Scientist: The target is a DUF2442 domain-containing protein from Eubacteriales, or possibly one domain of it. The site spans several strands, neighbouring loops and a little of a helix. Our binder is a nanobody, numbered sequentially along its chain.

Target sequence: MKIRMVGTHWEGDDLSGIFLDITFSNEQTVLLPLTEKAHDLAFTELLEDDRICRPKTDGDRVYWVGGPSLSCAEILQMVRGNSG

Starting nanobody: QVQLVESGGGLAKPGGSLRLSCVATGTIFSRTIAGWYRQAPGKDRELVAEISPGGTPKYADSVKGRFTISRDDAKNAVYLQMSDLKSEDTAVYYCNIDDFVRIGGIKPAHDYWGQGTRVTVSS

Co-folded model of the target and the binder:
């Protein structure tokens, strides 16, 4: 299962207001909050120049240029922890 | 629908030059961040260069001083002038535009890719 597209939803200036909108190769979609990354310096640094709102994918991961990445496995784990 | 059409790839010798072009339709190109990425076989896709709506370029360290990105908003186009080409530059080059809005809202997809143009540098 591959990541086909990633986009963002954002309603605030911190990670609790930013979500990844991920579409997989089977056309299922996930809206993933980034709240559990609020204490990860690699992610909080992305807030300082709007980079957090520019995720990209190469099919195997979501990544930020010059920044962190999230594998498909990590994304699915975060979804299980955030379903609710 | 957003469409990106790349051209200008091909075969070059070390030290040679190529110019990549990408024309965008279906978006307000002048507000986008436009750029070029590349992917060699078995490697992750990496940023080569991007250019902001204000015209400020950003380059990967590996191409700085050799490649020049530019944009022409009247033609909805972004260009990559590649000079002093090296074998390490061999890859498929993808045009990318990022049409995002940070001020409140929902934009499920804002990141668009071309189909790629192959660049091969060999003696």
């Amino acid at each position: 299962m591959k990541i086909r597209m990633v986009g963002t939803h954002w309603e605030g200036d911190d990670l609790s207001g930013i979500f990844l909108d991920i579409t997989f190769s089977n056309e299922q979609t996930v809206l993933l909050p980034l709240t559990e990354k609020a204490h990860d310096l690699a992610f909080t640094e992305l807030l300082e120049d709007d980079r957090i709102c520019r995720p990209k994918t190469d099919g195997d991961r979501v990544y930020w240029v010059g920044g962190p990445s999230l594998s498909c496995a990590e994304i699915l784990q975060m979804v299980r922890g955030n379903s609710g | 629908q957003v469409q990106l059409v790349e051209s200008g790839g091909g075969l070059a010798k070390p030290g040679g030059s190529l110019r990549l072009s990408c024309v965008a339709t279906g978006t307000i190109f002048s507000r986008t961040i436009a750029g070029w990425y590349r992917q060699a076989p078995g490697k992750d896709r990496e940023l080569v260069a991007e250019i902001s709506p204000g015209g400020t370029p950003k380059y990967a360290d590996s191409v700085k001083g050799r490649f020049t990105i530019s944009r022409d908003d009247a033609k909805n186009a972004v260009y990559l002038q590649m000079s002093d080409l090296k074998s390490e530059d061999t890859a498929v080059y993808y045009c990318n535009i990022d049409d995002f809005v940070r001020i409140g809202g929902i934009k499920p997809a804002h990141d668009y890719w071309g189909q790629g143009t192959r660049v091969t540098v060999s003696s």

Colleague: All the structures and effects here are computed, not measured, and reflect how a model rates each predicted interface. The starting nanobody has no reliable placement on the target.

Scientist: What does H110Y do, in the binder's CDR3 loop?

Colleague: It is predicted to be harmless, with no gain. Neither histidine nor tyrosine gives a dependable pose, so the start remains the parent sequence, the one we build on.

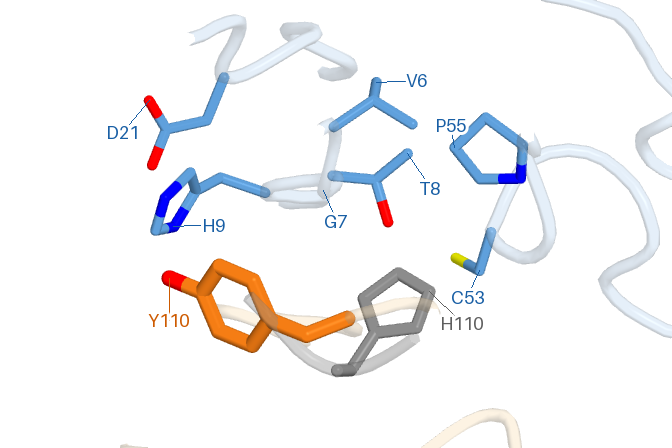
H110Y, with the old side chain gray, the new one orange, and target residues including Gly7, His9 and Asp21 blue. In every panel, a dashed line is a polar contact in that particular model; a bond that most other predictions lack is treated as absent in the text.

Scientist: And D98Q, also in CDR3?

Colleague: Predicted affinity decreases. The replacement removes a negative charge, but with both poses uncertain, no contact explains the loss.

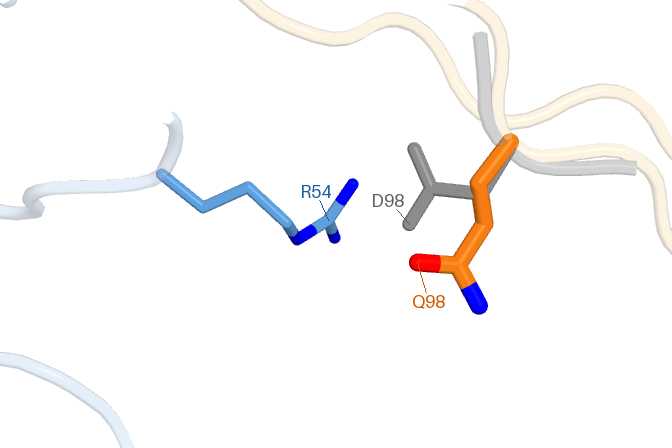
D98Q beside target Arg54, with the old binder overlaid on the new pose.

Scientist: How about D98W+R102Y+H110R?

Colleague: That design is predicted to be harmful. It adds aromatic bulk and rearranges charges in CDR3, but still has no trustworthy interface to interpret.

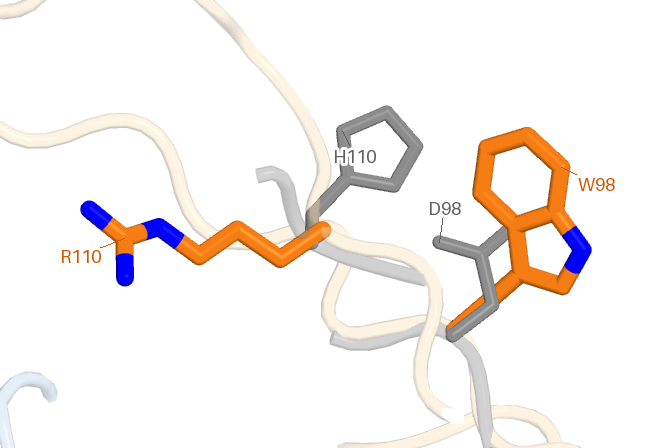
D98W and H110R, with the old binder overlaid on the new pose and no target residue near enough to draw.

Scientist: What happens with P108Y?

Colleague: Predicted affinity increases, and this becomes the parent sequence. The nanobody now takes a defined position, with its Tyr108 against target His9. The ring offers a packing surface, and removing proline may also free CDR3 to lie along the target strand.

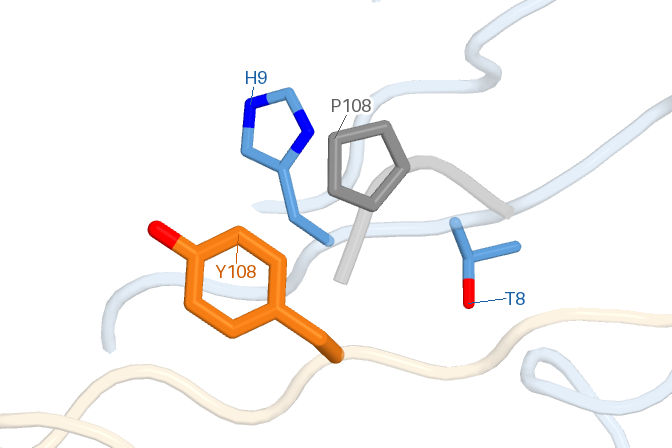
P108Y near target Thr8 and His9, with the old binder overlaid on the new pose.

Scientist: With Tyr108 in place, what about F100V?

Colleague: It is predicted to be harmful. Binder Phe100 rests against target Cys53 and Arg54, whereas valine keeps no consistent contact, probably because it is too short to reach.

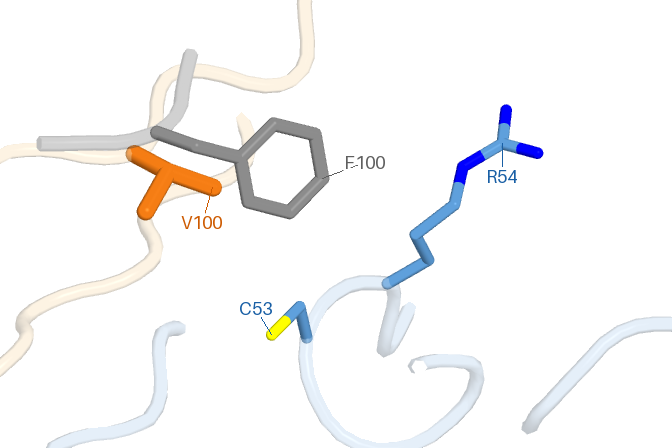
F100V beside target Cys53 and Arg54.

Scientist: And A109P?

Colleague: Predicted affinity decreases sharply, and the pose becomes uncertain. Binder Ala109 touches target Cys53 and forms a backbone hydrogen bond with target Thr8. Proline lacks an amide hydrogen and restricts the backbone, which likely spoils that pairing.

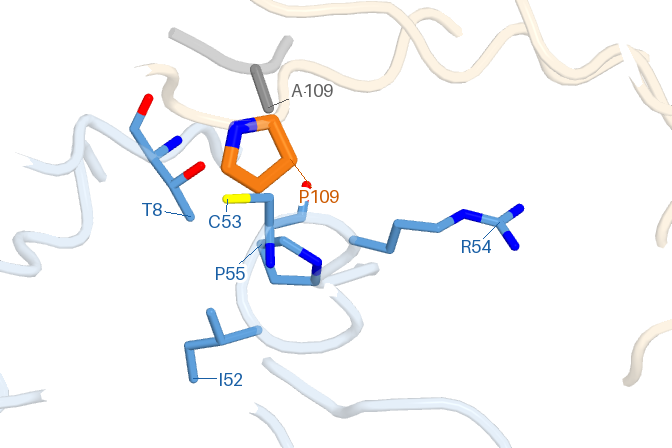
A109P overlaid on the earlier design's pose, near target Thr8, Cys53 and Pro55.

Scientist: What does K107R do?

Colleague: It is predicted to be very helpful, and it joins the parent sequence. Binder Lys107 already lies against target Trp10, pairs with its backbone, and forms a salt bridge with target Asp50. Arginine keeps all that and adds a hydrogen bond to the backbone of target Gly12. Its broad guanidinium group seems better able to link these loop residues. The gain comes even though binder Phe100 loses touch with target Cys53.

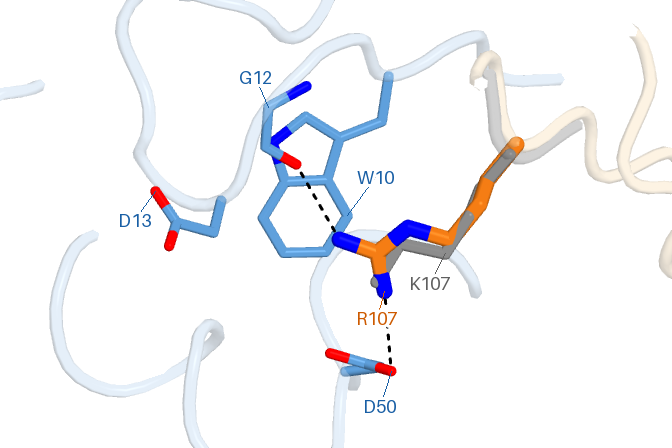
K107R among target Trp10, Gly12, Asp13 and Asp50.

Scientist: How does D98W+G105L+I106Y fare?

Colleague: Predicted affinity decreases greatly. Binder Asp98 forms salt bridges with target Arg54 and Lys56, which tryptophan trades for packing against target Cys53 and Arg54 and a hydrogen bond to the Cys53 backbone. Binder Leu105 and Tyr106 gain hydrogen bonds to target Gly12 and His9, respectively. Elsewhere, binder Tyr37, Phe100 and Trp113 lose their respective contacts with target Val65, Arg54 and Thr57. Lost charge pairing and a shifted fit may outweigh the gains, but no single replacement can be blamed.

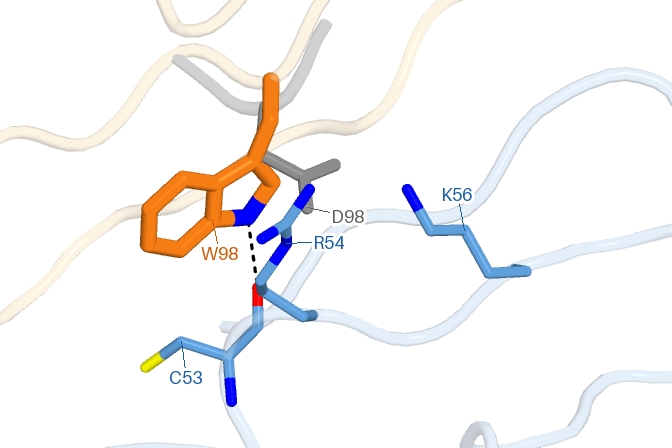
D98W beside target Cys53, Arg54 and Lys56.

Scientist: And I106T alone?

Colleague: On this parent sequence it is predicted to be harmful. Binder Ile106 leans on target Glu11, while the smaller threonine only grazes target His9, Trp10 and Glu11. Looser packing may be the cost, although binder Phe100 regains contact with target Cys53.

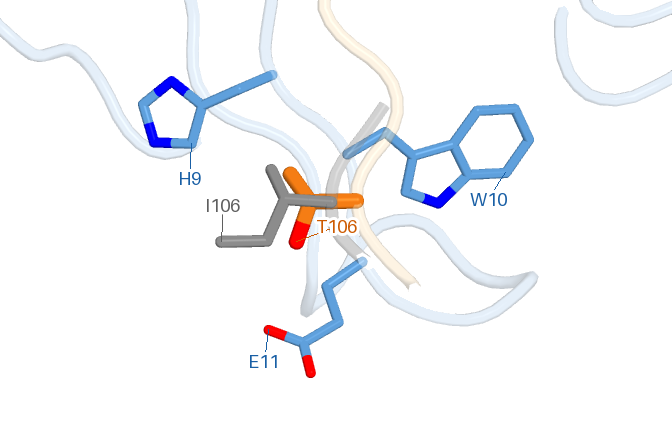
I106T beside target His9, Trp10 and Glu11.

Scientist: What about N96E+F100Q+H110L?

Colleague: This design is predicted to be very harmful, and it has no reliable placement. In the parent sequence, Asn96 hydrogen-bonds to target Lys56, Phe100 lies against target Arg54, and His110 brushes target Val6 and Gly7. Losing the phenyl ring could matter, as F100V suggests, but the effects cannot be separated.

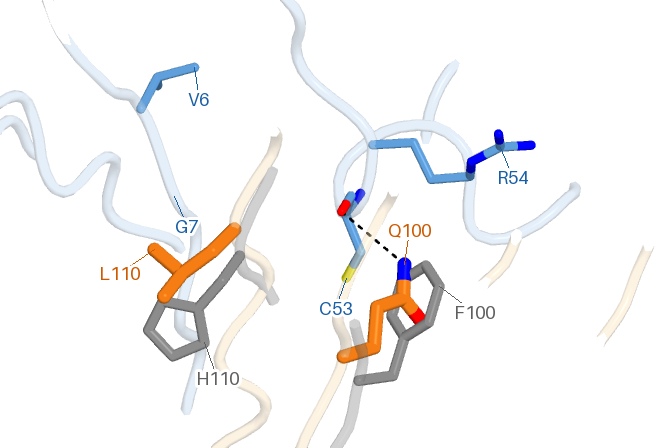
F100Q and H110L with target Val6, Gly7, Cys53 and Arg54.

Scientist: And I33T+G105E+A109M, which involves CDR1 as well?

Colleague: There is a large decrease in predicted affinity. Binder Ile33 in CDR1 sits against target Arg54, which threonine hardly reaches. Binder position 105 stays at the fringe. Binder Met109 keeps alanine's contacts and extends to target Arg54, while binder Phe100 loses its contact there. Disturbed packing around that arginine is a plausible cause, though no replacement is isolated.

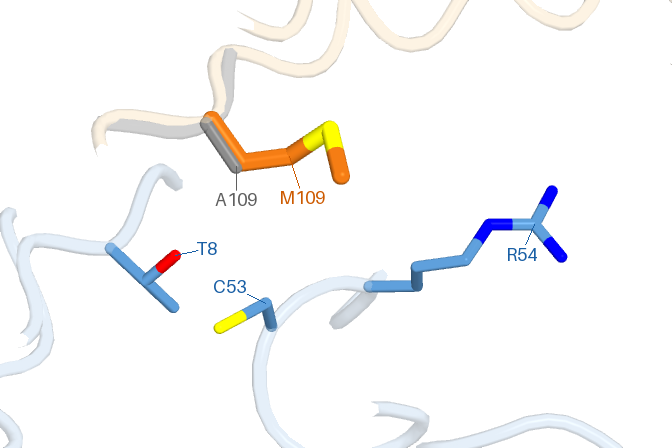
A109M beside target Thr8, Cys53 and Arg54.

Scientist: What does A109S give?

Colleague: An increase in predicted affinity, so it is carried forward. Serine retains the backbone pairing with target Thr8 and the packing against target Cys53. It adds hydrogen bonds to both residues' backbones and to the Thr8 side chain. A small hydroxyl group apparently reaches these polar partners without crowding them.

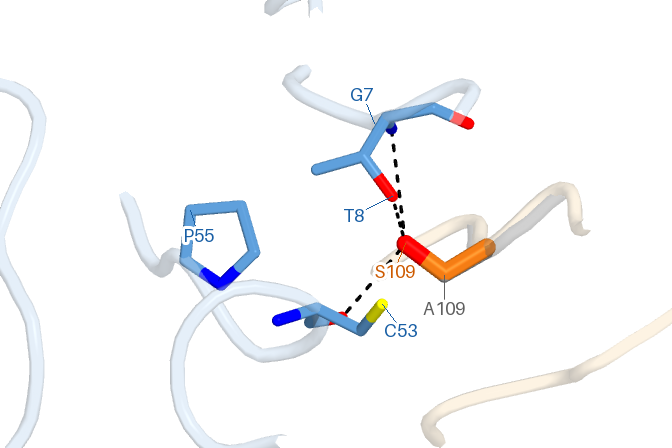
A109S among target Gly7, Thr8, Cys53 and Pro55.

Scientist: How about R102L+I106T+H110Y?

Colleague: Predicted affinity is about unchanged, and the parent sequence stays. Binder position 102 has no lasting target contact either way, and position 110 still only skims target Val6 and Gly7. Binder Thr106 gains a hydrogen bond to target Glu11 but gives up packing against target His9, and binder Arg107 loses a salt bridge that it makes with target Asp13 in the parent. These changes may cancel.

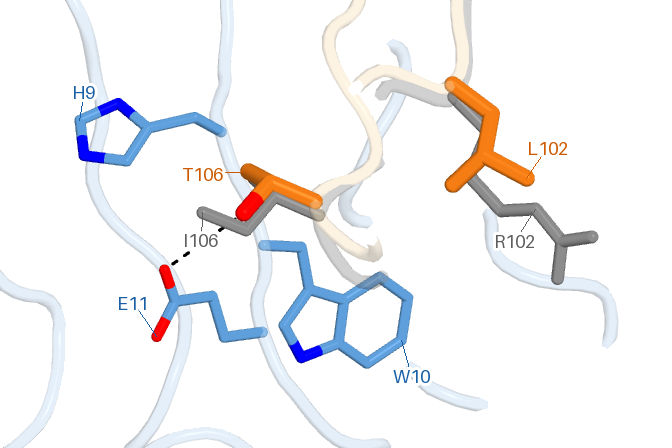
I106T and R102L, with target His9, Trp10 and Glu11.

Scientist: What comes of D98Q+R107W+S109N?

Colleague: Predicted affinity decreases steeply, and the nanobody no longer has a dependable pose. The design removes the charges that let binder Asp98 pair with target Arg54 and Lys56, and binder Arg107 with target Asp13 and Asp50. It also puts a larger side chain where serine fits against target Thr8 and Cys53. Any of these could contribute.

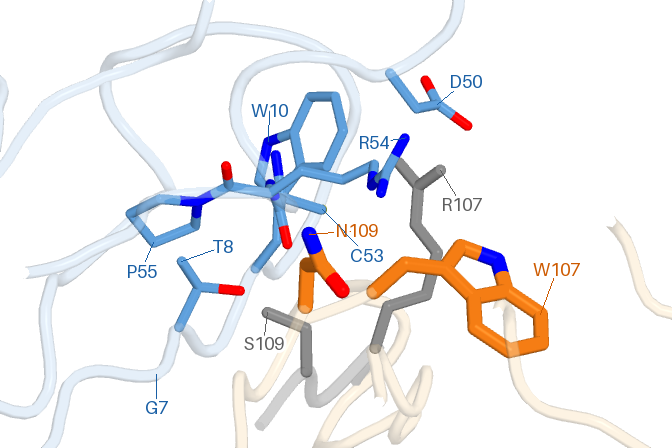
S109N and R107W overlaid on the earlier design's pose, near target Thr8, Trp10, Asp50 and Cys53.

Scientist: And I106T by itself, now that the binder has Ser109?

Colleague: This time it is predicted to be harmless, but it is not kept. Isoleucine contacts target His9 and Glu11, and threonine holds only Glu11. That is firmer contact than threonine makes on the earlier parent, which may explain why its cost depends on the surrounding sequence.

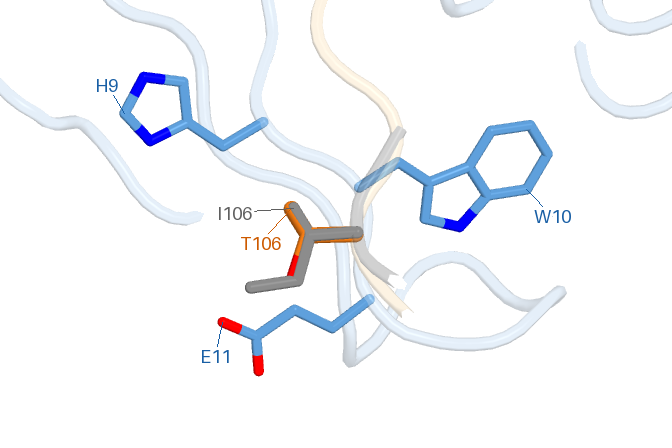
I106T next to target His9, Trp10 and Glu11.

Scientist: What about V101F+I106T+H110Y?

Colleague: It is predicted to be helpful, and it becomes the parent sequence. Where histidine only brushes the target, binder Tyr110 lies against target Gly7 and Asp21 and hydrogen-bonds to target His9 and Asp21. Binder Thr106 keeps isoleucine's contacts and adds a hydrogen bond to target Glu11, although binder Arg107 loses its salt bridge with target Asp13. The same replacements at 106 and 110 bring no gain alongside R102L, so adding Phe101 or keeping Arg102 may help position the binder's loop. Neither touches the target consistently, so the contacts leave that open.

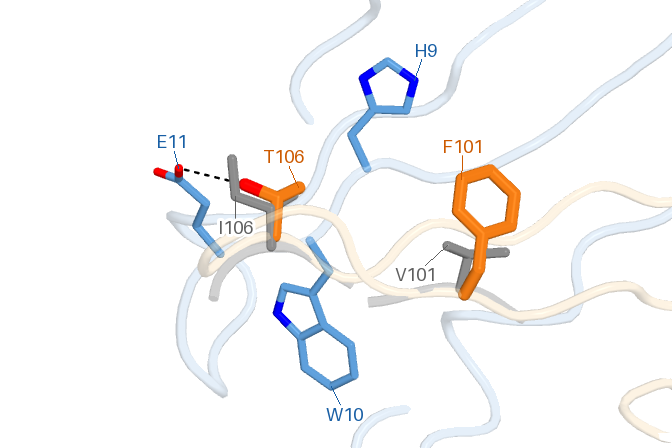
I106T and V101F, with target His9, Trp10 and Glu11.

Scientist: And E50T, in CDR2?

Colleague: That replacement is predicted to be very harmful. Binder Glu50 forms a salt bridge with target Arg54, while the shorter, uncharged threonine makes no lasting contact. Binder Ile33 and Asp98 also lose their hold on that arginine, which suggests that the glutamate helps position it for them.

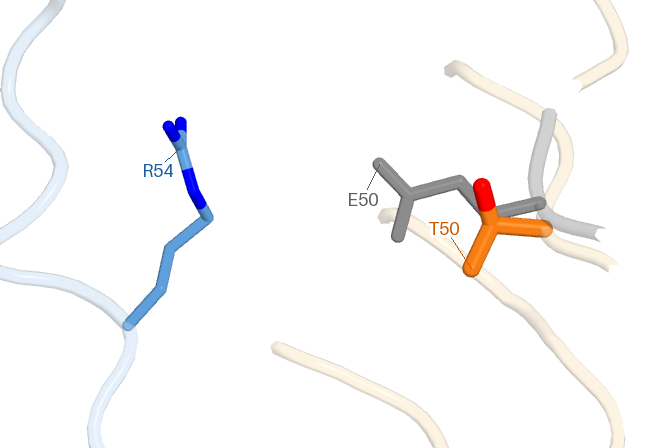
E50T beside target Arg54.

Scientist: Which design is best overall?

Colleague: The one carrying V101F+I106T+K107R+P108Y+A109S+H110Y. Its predicted affinity is far above that of the start, and its interface is modelled with confidence.

Final nanobody: QVQLVESGGGLAKPGGSLRLSCVATGTIFSRTIAGWYRQAPGKDRELVAEISPGGTPKYADSVKGRFTISRDDAKNAVYLQMSDLKSEDTAVYYCNIDDFFRIGGTRYSYDYWGQGTRVTVSS

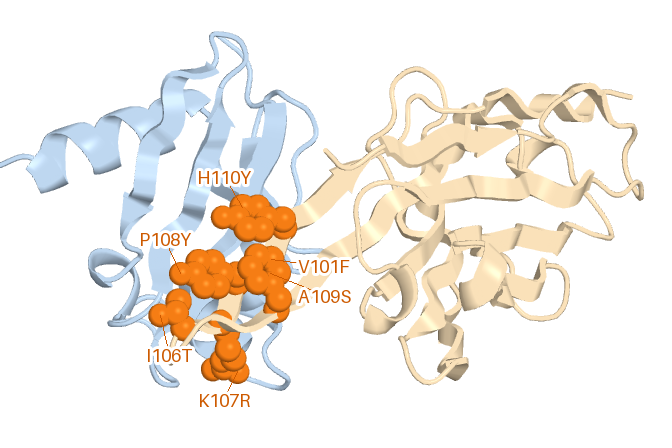
The whole final complex, with the target pale blue, the binder pale orange, and side chains that differ from the start as orange spheres.

Scientist: So what does this target want from a binder?

Colleague: The predictions favor a CDR3 that runs along the target's strand, with binder residues 107, 109 and 111 pairing backbone to backbone with target Trp10, Thr8 and Val6. Along that stretch, they favor arginine at 107 to reach target Gly12 and Asp50, tyrosine at 108 against target His9, and a small hydroxyl side chain at 109. Binder Thr106 and Tyr110 can add hydrogen bonds to target Glu11 and Asp21, but their value depends on the rest of the loop.

The other anchor is the target's positive pair, Arg54 and Lys56. There the predictions favor acidic side chains at binder positions 50 and 98, with Ile33 and the ring of Phe100 against the arginine. Binder Asn96 and Asp111, along with framework Tyr37 and Trp113, surround the lysine. They disfavor proline at 108 or 109, shrinking Phe100, and removing the charge at 50 or 98. Larger side chains at 109 and tryptophan at 107 also look risky, though that evidence comes only from combined replacements.